Interface edits in a minibinder against ribosomal RNA small subunit methyltransferase B

The target is ribosomal RNA small subunit methyltransferase B from Pseudomonadota.

Target sequence, possibly a single domain: MKKQRNLRSMAAQAVEQVVEQGQSLSNILPPLQQKVSDKDKALLQELCFGVLRTLSQLDWLINKLMARPMTGKQRTVHYLIMVGLYQLLYTRIPPHAALAENG

Starting binder sequence: SEFIEKLKKEEEELREKIRKVLEKLEEAPEEDARRLIRRVERLILKLILIVVIIAIIEEDDDDEEEEEEFYKVAQQVLSNDQ

Computed backbone of the complex, before any changes:
Amino acid sequence: MKKQRNLRSMAAQAVEQVVEQGQSLSNILPPLQQKVSDKDKALLQELCFGVLRTLSQLDWLINKLMARPMTGKQRTVHYLIMVGLYQLLYTRIPPHAALAENG
Amino acid sequence: SEFIEKLKKEEEELREKIRKVLEKLEEAPEEDARRLIRRVERLILKLILIVVIIAIIEEDDDDEEEEEEFYKVAQQVLSNDQ
């Protein structure tokens, strides 16, 4: 039976600690990478650095669509959505995604 | 879960709205085209967010409280007409 850790959730928690609590990613990421397989360590790192590198764009997009800010227990949702958006938008979305709306 | 099914129905509704606005855009005078383009852009962004939320919930379907929180966020997005 699998005991796969949810990489999105791990990345979201790490990014949240960096952004909300001022933690250093260089201190947070290695312990998290020990909890995943060797093949997933690079993906976890890409998600964390990728979201942080594009944080303002992702934050702007979410806030453009939300009627009010996510607060309280919804803050974790906010960061999970950031990771998901990063994967969808920056993991090579074919130009055809916009054109599929014409089919 | 019931949240996933509701979100998939909302995704389908967004896709249909986008199709309808694109149909109007094909026939629109230039004065209306700019407004319709902005509407399509906003609808596409909403669709992207809903698709992301569904993907997150489907990956980890064991936490109904978390799914409900994602559903509430989706509802705020869908009800925001700005």

Every structure and effect on binding reported here comes from computation, not experiment.

Trial 1 changes binder leucine 22 to arginine in helix 1 and leucine 47 to serine in helix 2. Neither leucine holds a steady contact with the target. The predicted verdict is an improved binder, which becomes the current lead. The new residues also lack steady contacts, and binder Arg42 now lies near the like-charged target Lys64, so the interface does not explain the gain.

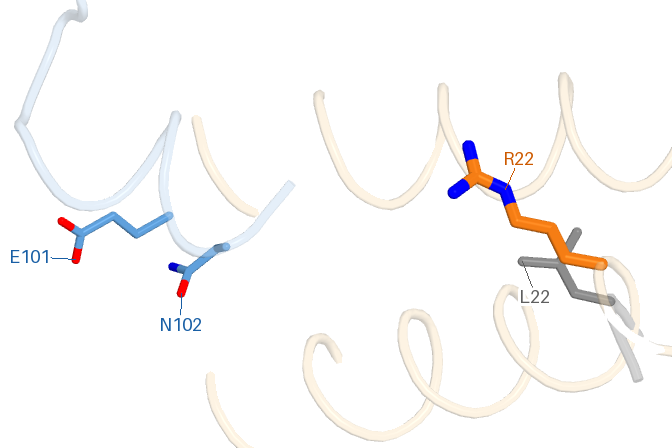
Leucine 22 to arginine, with the old side chain gray, the new one orange, and target Glu101 and Asn102 blue. The close-ups each come from a single predicted structure, whose polar contacts are dashed; only those that persist from model to model count as bonds in the text.

Trial 2 changes isoleucine 53 to phenylalanine and alanine 55 to proline in helix 2. The isoleucine rests against target Ile81, and the alanine grazes target Arg8. The bottom line is far poorer predicted binding. No reliable bound structure emerges. Proline may break the helix, or phenylalanine may crowd the interface.

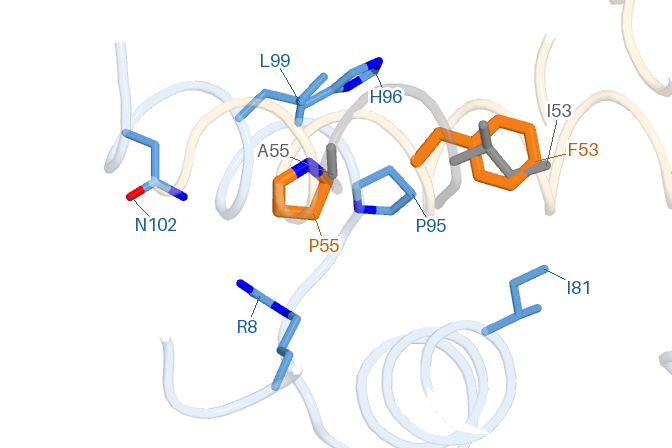
Isoleucine 53 to phenylalanine and alanine 55 to proline, with target Arg8, Ile81 and Pro95.

Trial 3 changes glutamate 11 to tyrosine in helix 1 and valine 73 to methionine in helix 3. Only the valine has steady partners, target Met66 and Met70. Modelled binding drops sharply. The binder cannot be placed with confidence, leaving no contacts to explain the loss.

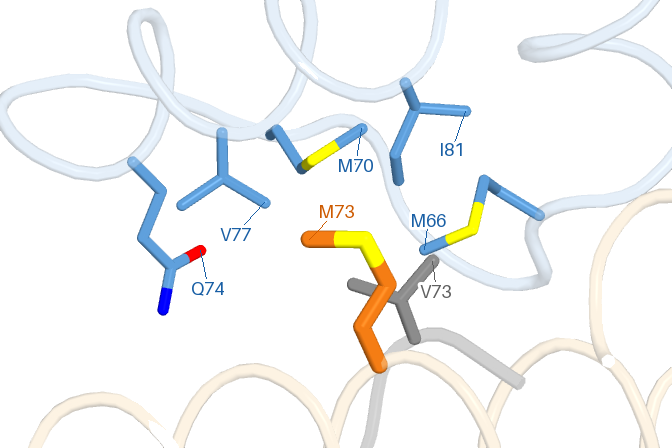
Valine 73 to methionine, with target Met66 and Met70.

Trial 4 pairs valine 73 to methionine with phenylalanine 70 to methionine, replacing a helix 3 ring that lies against target Val77 and Leu80. The mutant shows diminished predicted binding. Both methionines reach target Ile81, but position 70 gives up target Leu80. Flexible chains may fit this hydrophobic patch less well than the more rigid originals.

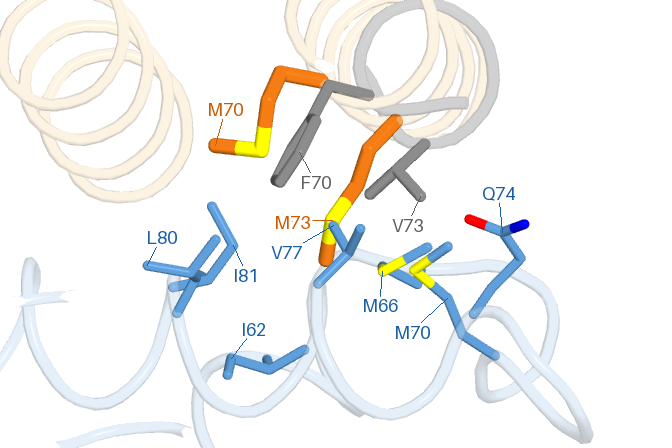
Phenylalanine 70 and valine 73 to methionine, with target Met66, Val77, Leu80 and Ile81.

Trial 5 changes arginine 42 to lysine in helix 2, near target Lys64, and valine 77 to tyrosine in helix 3, against target Leu65. Incorporating both is expected to reduce affinity greatly. The resulting complex is too uncertain to read. Since lysine preserves the charge, the bulky tyrosine is the likelier cause.

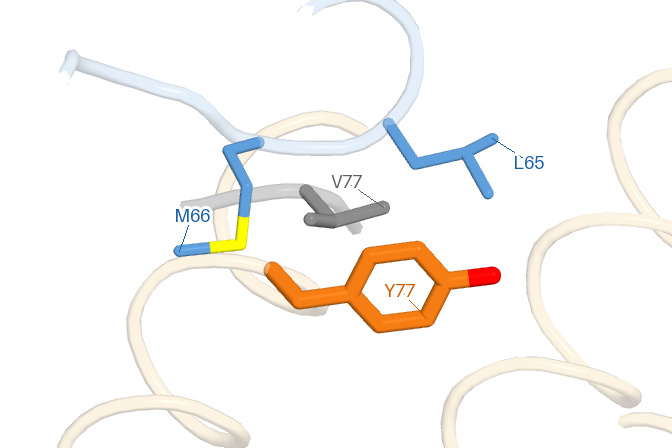
Valine 77 to tyrosine, with target Leu65 and Met66.

Trial 6 changes phenylalanine 70 to leucine and asparagine 80 to leucine. The ring contacts target Val77 and Leu80, while the loop asparagine touches target Ala67 and hydrogen bonds to the target Leu65 backbone. The computed verdict is a roughly equivalent binder, and the current lead stays. Binder Leu70 meets target Val77 and Ile81, and binder Leu80 meets target Leu65, so hydrophobic contact may offset the lost hydrogen bond.

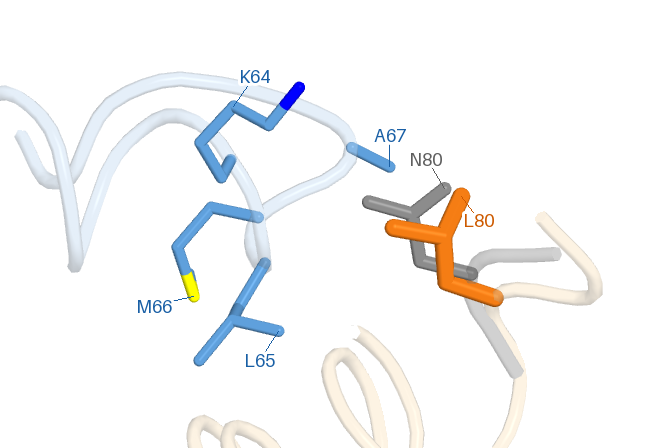
Asparagine 80 to leucine, with target Leu65 and Ala67.

Trial 7 changes isoleucine 48 to alanine in helix 2 and aspartate 62 to glutamine in the following loop. The isoleucine contacts target Leu88, and the aspartate forms a salt bridge with target Lys2. The result is improved predicted binding, and both edits join the current lead. The new residues only brush the target, while binder Ala55 gains target Pro95 and binder Leu49 loses target Leu85. The helix may settle differently, though the contacts give no clear explanation.

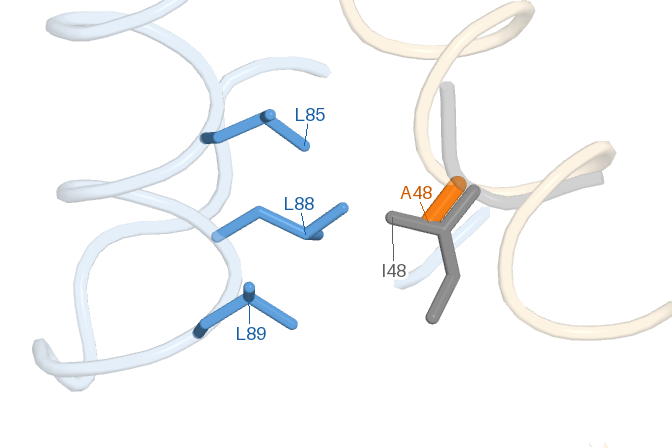
Isoleucine 48 to alanine, with target Leu85, Leu88 and Leu89.

Trial 8 changes leucine 45 to methionine and alanine 55 to threonine in helix 2. The leucine sits against target Leu61 and Leu65, the alanine against target Pro95. Modelled binding rises, and both edits are kept. Binder Met45 contacts target Lys64 and Leu65, and the threonine retains the proline contact. Longer reach at 45 or fuller packing at 55 could account for the gain.

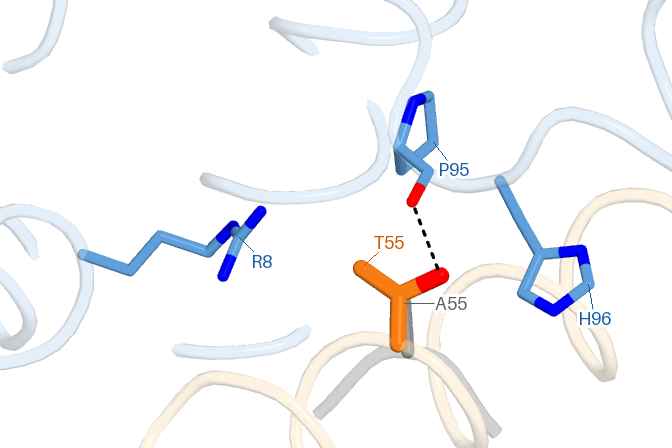
Alanine 55 to threonine, with target Arg8, Pro95 and His96.

Trial 9 changes glutamate 59 to leucine in helix 2 and aspartate 61 to methionine in the loop. The glutamate forms a salt bridge with target Arg8, and the aspartate skims target Arg5. Predicted binding is greatly diminished in this mutant. The leucine only grazes those arginines, and the methionine finds no steady partner. Removing negative charge beside a basic patch is the probable cost.

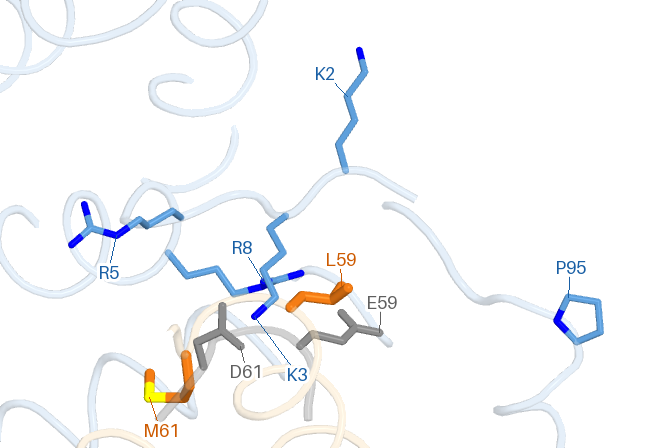
Glutamate 59 to leucine and aspartate 61 to methionine, with target Arg5 and Arg8.

Trial 10 changes glutamate 69 to leucine and valine 77 to alanine in helix 3. The glutamate hydrogen bonds to target Gln74, and the valine contacts target Leu65. Incorporating both leaves predicted affinity about level, and neither is kept. The alanine still reaches target Leu65, while the leucine makes only light contacts, suggesting that the hydrogen bond is dispensable.

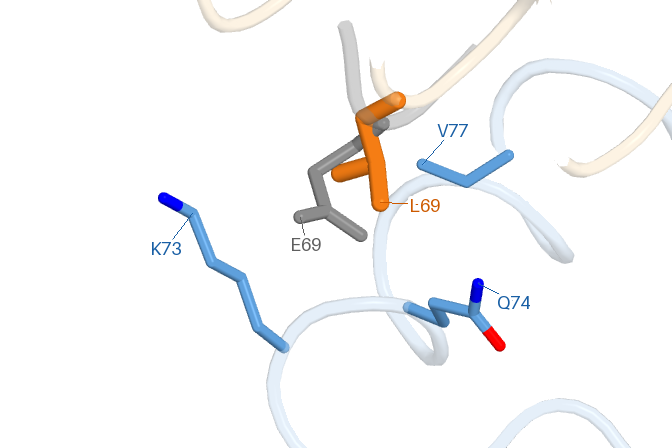
Glutamate 69 to leucine, with target Lys73, Gln74 and Val77.

Trial 11 changes isoleucine 56 to leucine, where helix 2 meets target Leu80 and Ile81, and glutamate 69 to methionine, opposite target Gln74. The predicted verdict is an impaired binder. The leucine keeps the same partners, and the methionine lies along target Lys73, Gln74 and Val77. However, binder Asp60 loses its salt bridge with target Arg8, hinting that altered packing disturbs the loop.

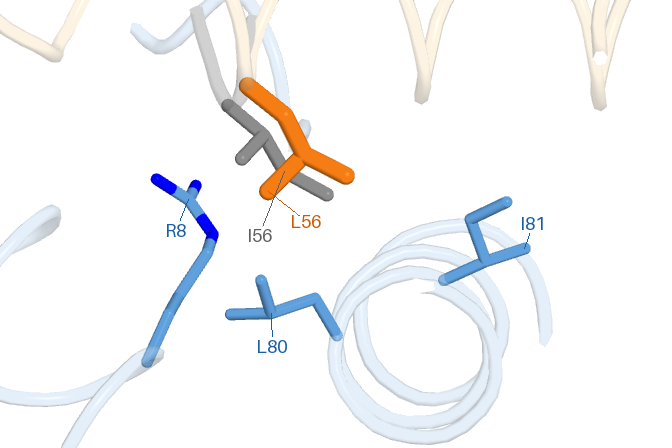
Isoleucine 56 to leucine, with target Arg8, Leu80 and Ile81.

Trial 12 changes arginine 15 to threonine in helix 1 and alanine 48 to leucine. The arginine brushes target Asn102, and the alanine target Leu88 and Leu99. On balance, computed binding is little affected, and the current lead stands. The threonine has no steady contact, while the leucine settles against target Leu88. Position 48 thus appears tolerant of size.

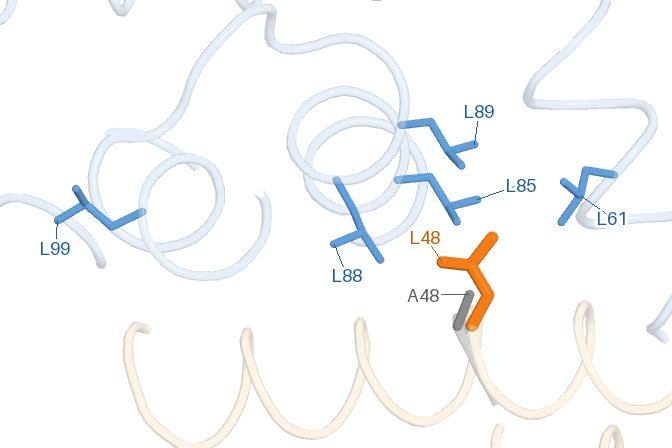
Alanine 48 to leucine, with target Leu85, Leu88 and Leu99.

Trial 13 changes threonine 55 to isoleucine, beside target Pro95, and isoleucine 56 to valine, beside target Leu80 and Ile81. Binding drops in the model. Binder Ile55 keeps the proline contact, but the shorter Val56 no longer reaches target Ile81, which may leave a gap in the hydrophobic interface.

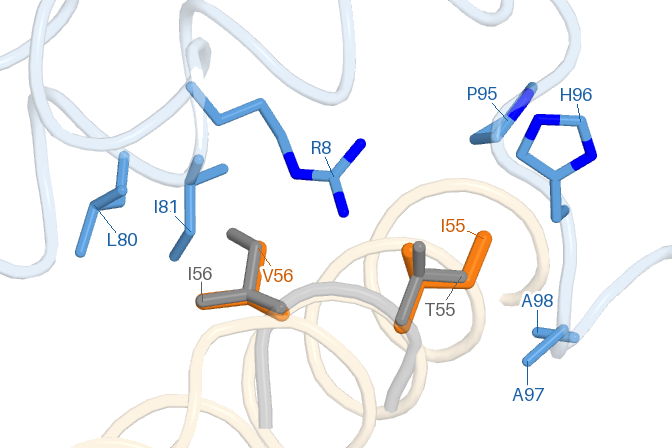
Threonine 55 to isoleucine and isoleucine 56 to valine, with target Leu80, Ile81 and Pro95.

Trial 14 changes arginine 22 to leucine and glutamate 69 to lysine. The arginine now grazes target Asn102 and Gly103, and the glutamate bonds to target Gln74. The mutant's predicted binding is strongly diminished. The leucine has no steady partner, and the lysine only skims target Val77. Repulsion from target Lys73 is plausible, though undoing an earlier retained edit may also contribute.

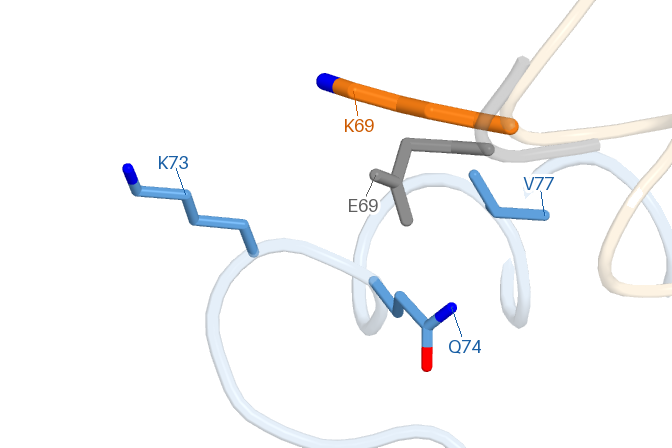
Glutamate 69 to lysine, with target Lys73, Gln74 and Val77.

Trial 15 changes alanine 33 to arginine in helix 2 and aspartate 60 to glutamate in the loop. The alanine lacks steady contacts, while the aspartate pairs with target Arg8. Incorporating both is expected to boost affinity, and they enter the current lead. Binder Arg33 gains no partner, but Glu60 keeps the salt bridge, touches target Asn6 and hydrogen bonds to the side chain and backbone of target Ser9. Binder Asp61 also bonds to target Asn6, and binder Arg42 to the target Lys64 backbone. The longer acid probably supports the richer loop network.

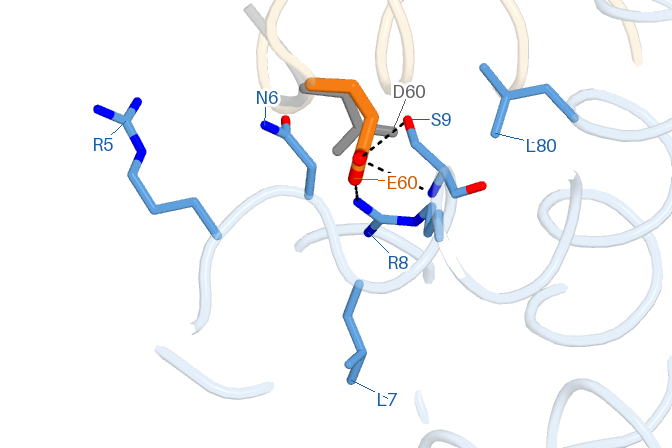
Aspartate 60 to glutamate, with target Asn6, Arg8 and Ser9.

Trial 16 changes glutamate 59 to aspartate and glutamine 76 to isoleucine. The glutamate pairs with target Arg8, while the helix 3 glutamine contacts target Met66 and bonds to the target Arg68 backbone. The computed verdict is a severely impaired binder. The salt bridge survives, but isoleucine offers only packing, and binder Glu60 loses target Asn6 and the Ser9 backbone. The shorter acid may displace the loop, or the glutamine's lost bond may matter.

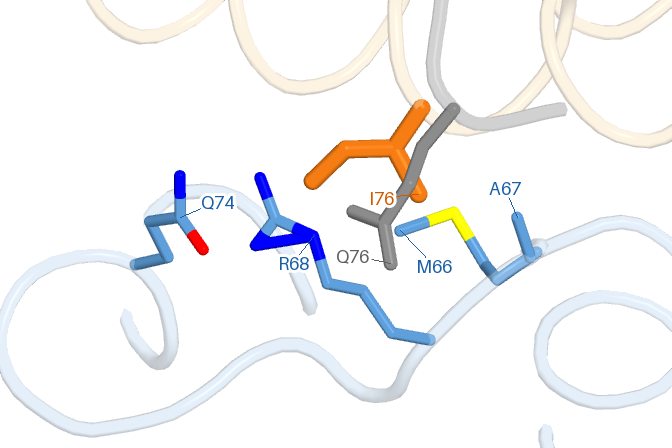
Glutamine 76 to isoleucine, with target Met66, Ala67 and Arg68.

Trial 17 changes glutamate 60 to glutamine and valine 77 to serine. The glutamate engages target Asn6, Arg8 and Ser9, and the valine lightly touches target Leu65 and Met66. The bottom line is much poorer predicted binding. The serine bonds to the target Leu65 backbone, but the neutral glutamine loses the salt bridge and hydrogen bonds, which is the likelier cause.

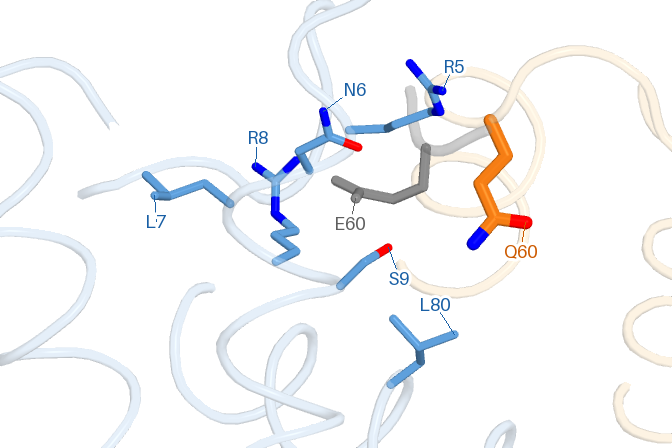
Glutamate 60 to glutamine, with target Asn6, Arg8 and Ser9.

The best design is that of trial 15, which carries binder Arg22, Arg33, Met45, Ser47, Ala48, Thr55, Glu60 and Gln62. Its interface is confidently modelled, and it is predicted to bind far better than the start.

Final sequence: SEFIEKLKKEEEELREKIRKVREKLEEAPEEDRRRLIRRVERLIMKSALIVVIITIIEEEDQDEEEEEEFYKVAQQVLSNDQ

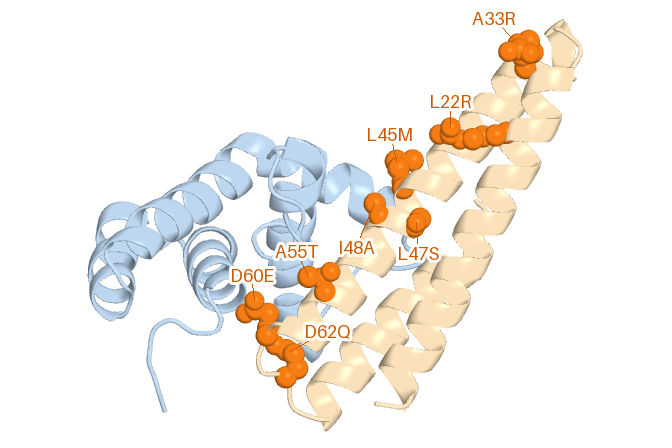
The final complex, with the target pale blue, the binder pale orange and the side chains that differ from the start as orange spheres.

The predictions favor a hydrophobic binder face of Met45, Leu49, Val52, Ile53, Ile56, Phe70 and Val73, covering the target surface around Leu65, Met66, Leu80, Ile81 and Leu85, with binder Thr55 against target Pro95. They also favor acids at binder positions 59 to 61 facing target Asn6, Arg8 and Ser9, preferably glutamate at 59 and 60. Binder Arg42, Gln76 and Asn80 supply hydrogen bonds to the target backbone, although position 80 appears to accept leucine.

Because the edits come in pairs, individual effects remain inferences. With that limit, the predictions favor avoiding proline in helix 2, aromatic bulk at binder positions 53 and 77, leucine or valine at 56, methionine at 73, positive charge at 69, a nonpolar residue at 76, and loss of negative charge opposite target Arg8.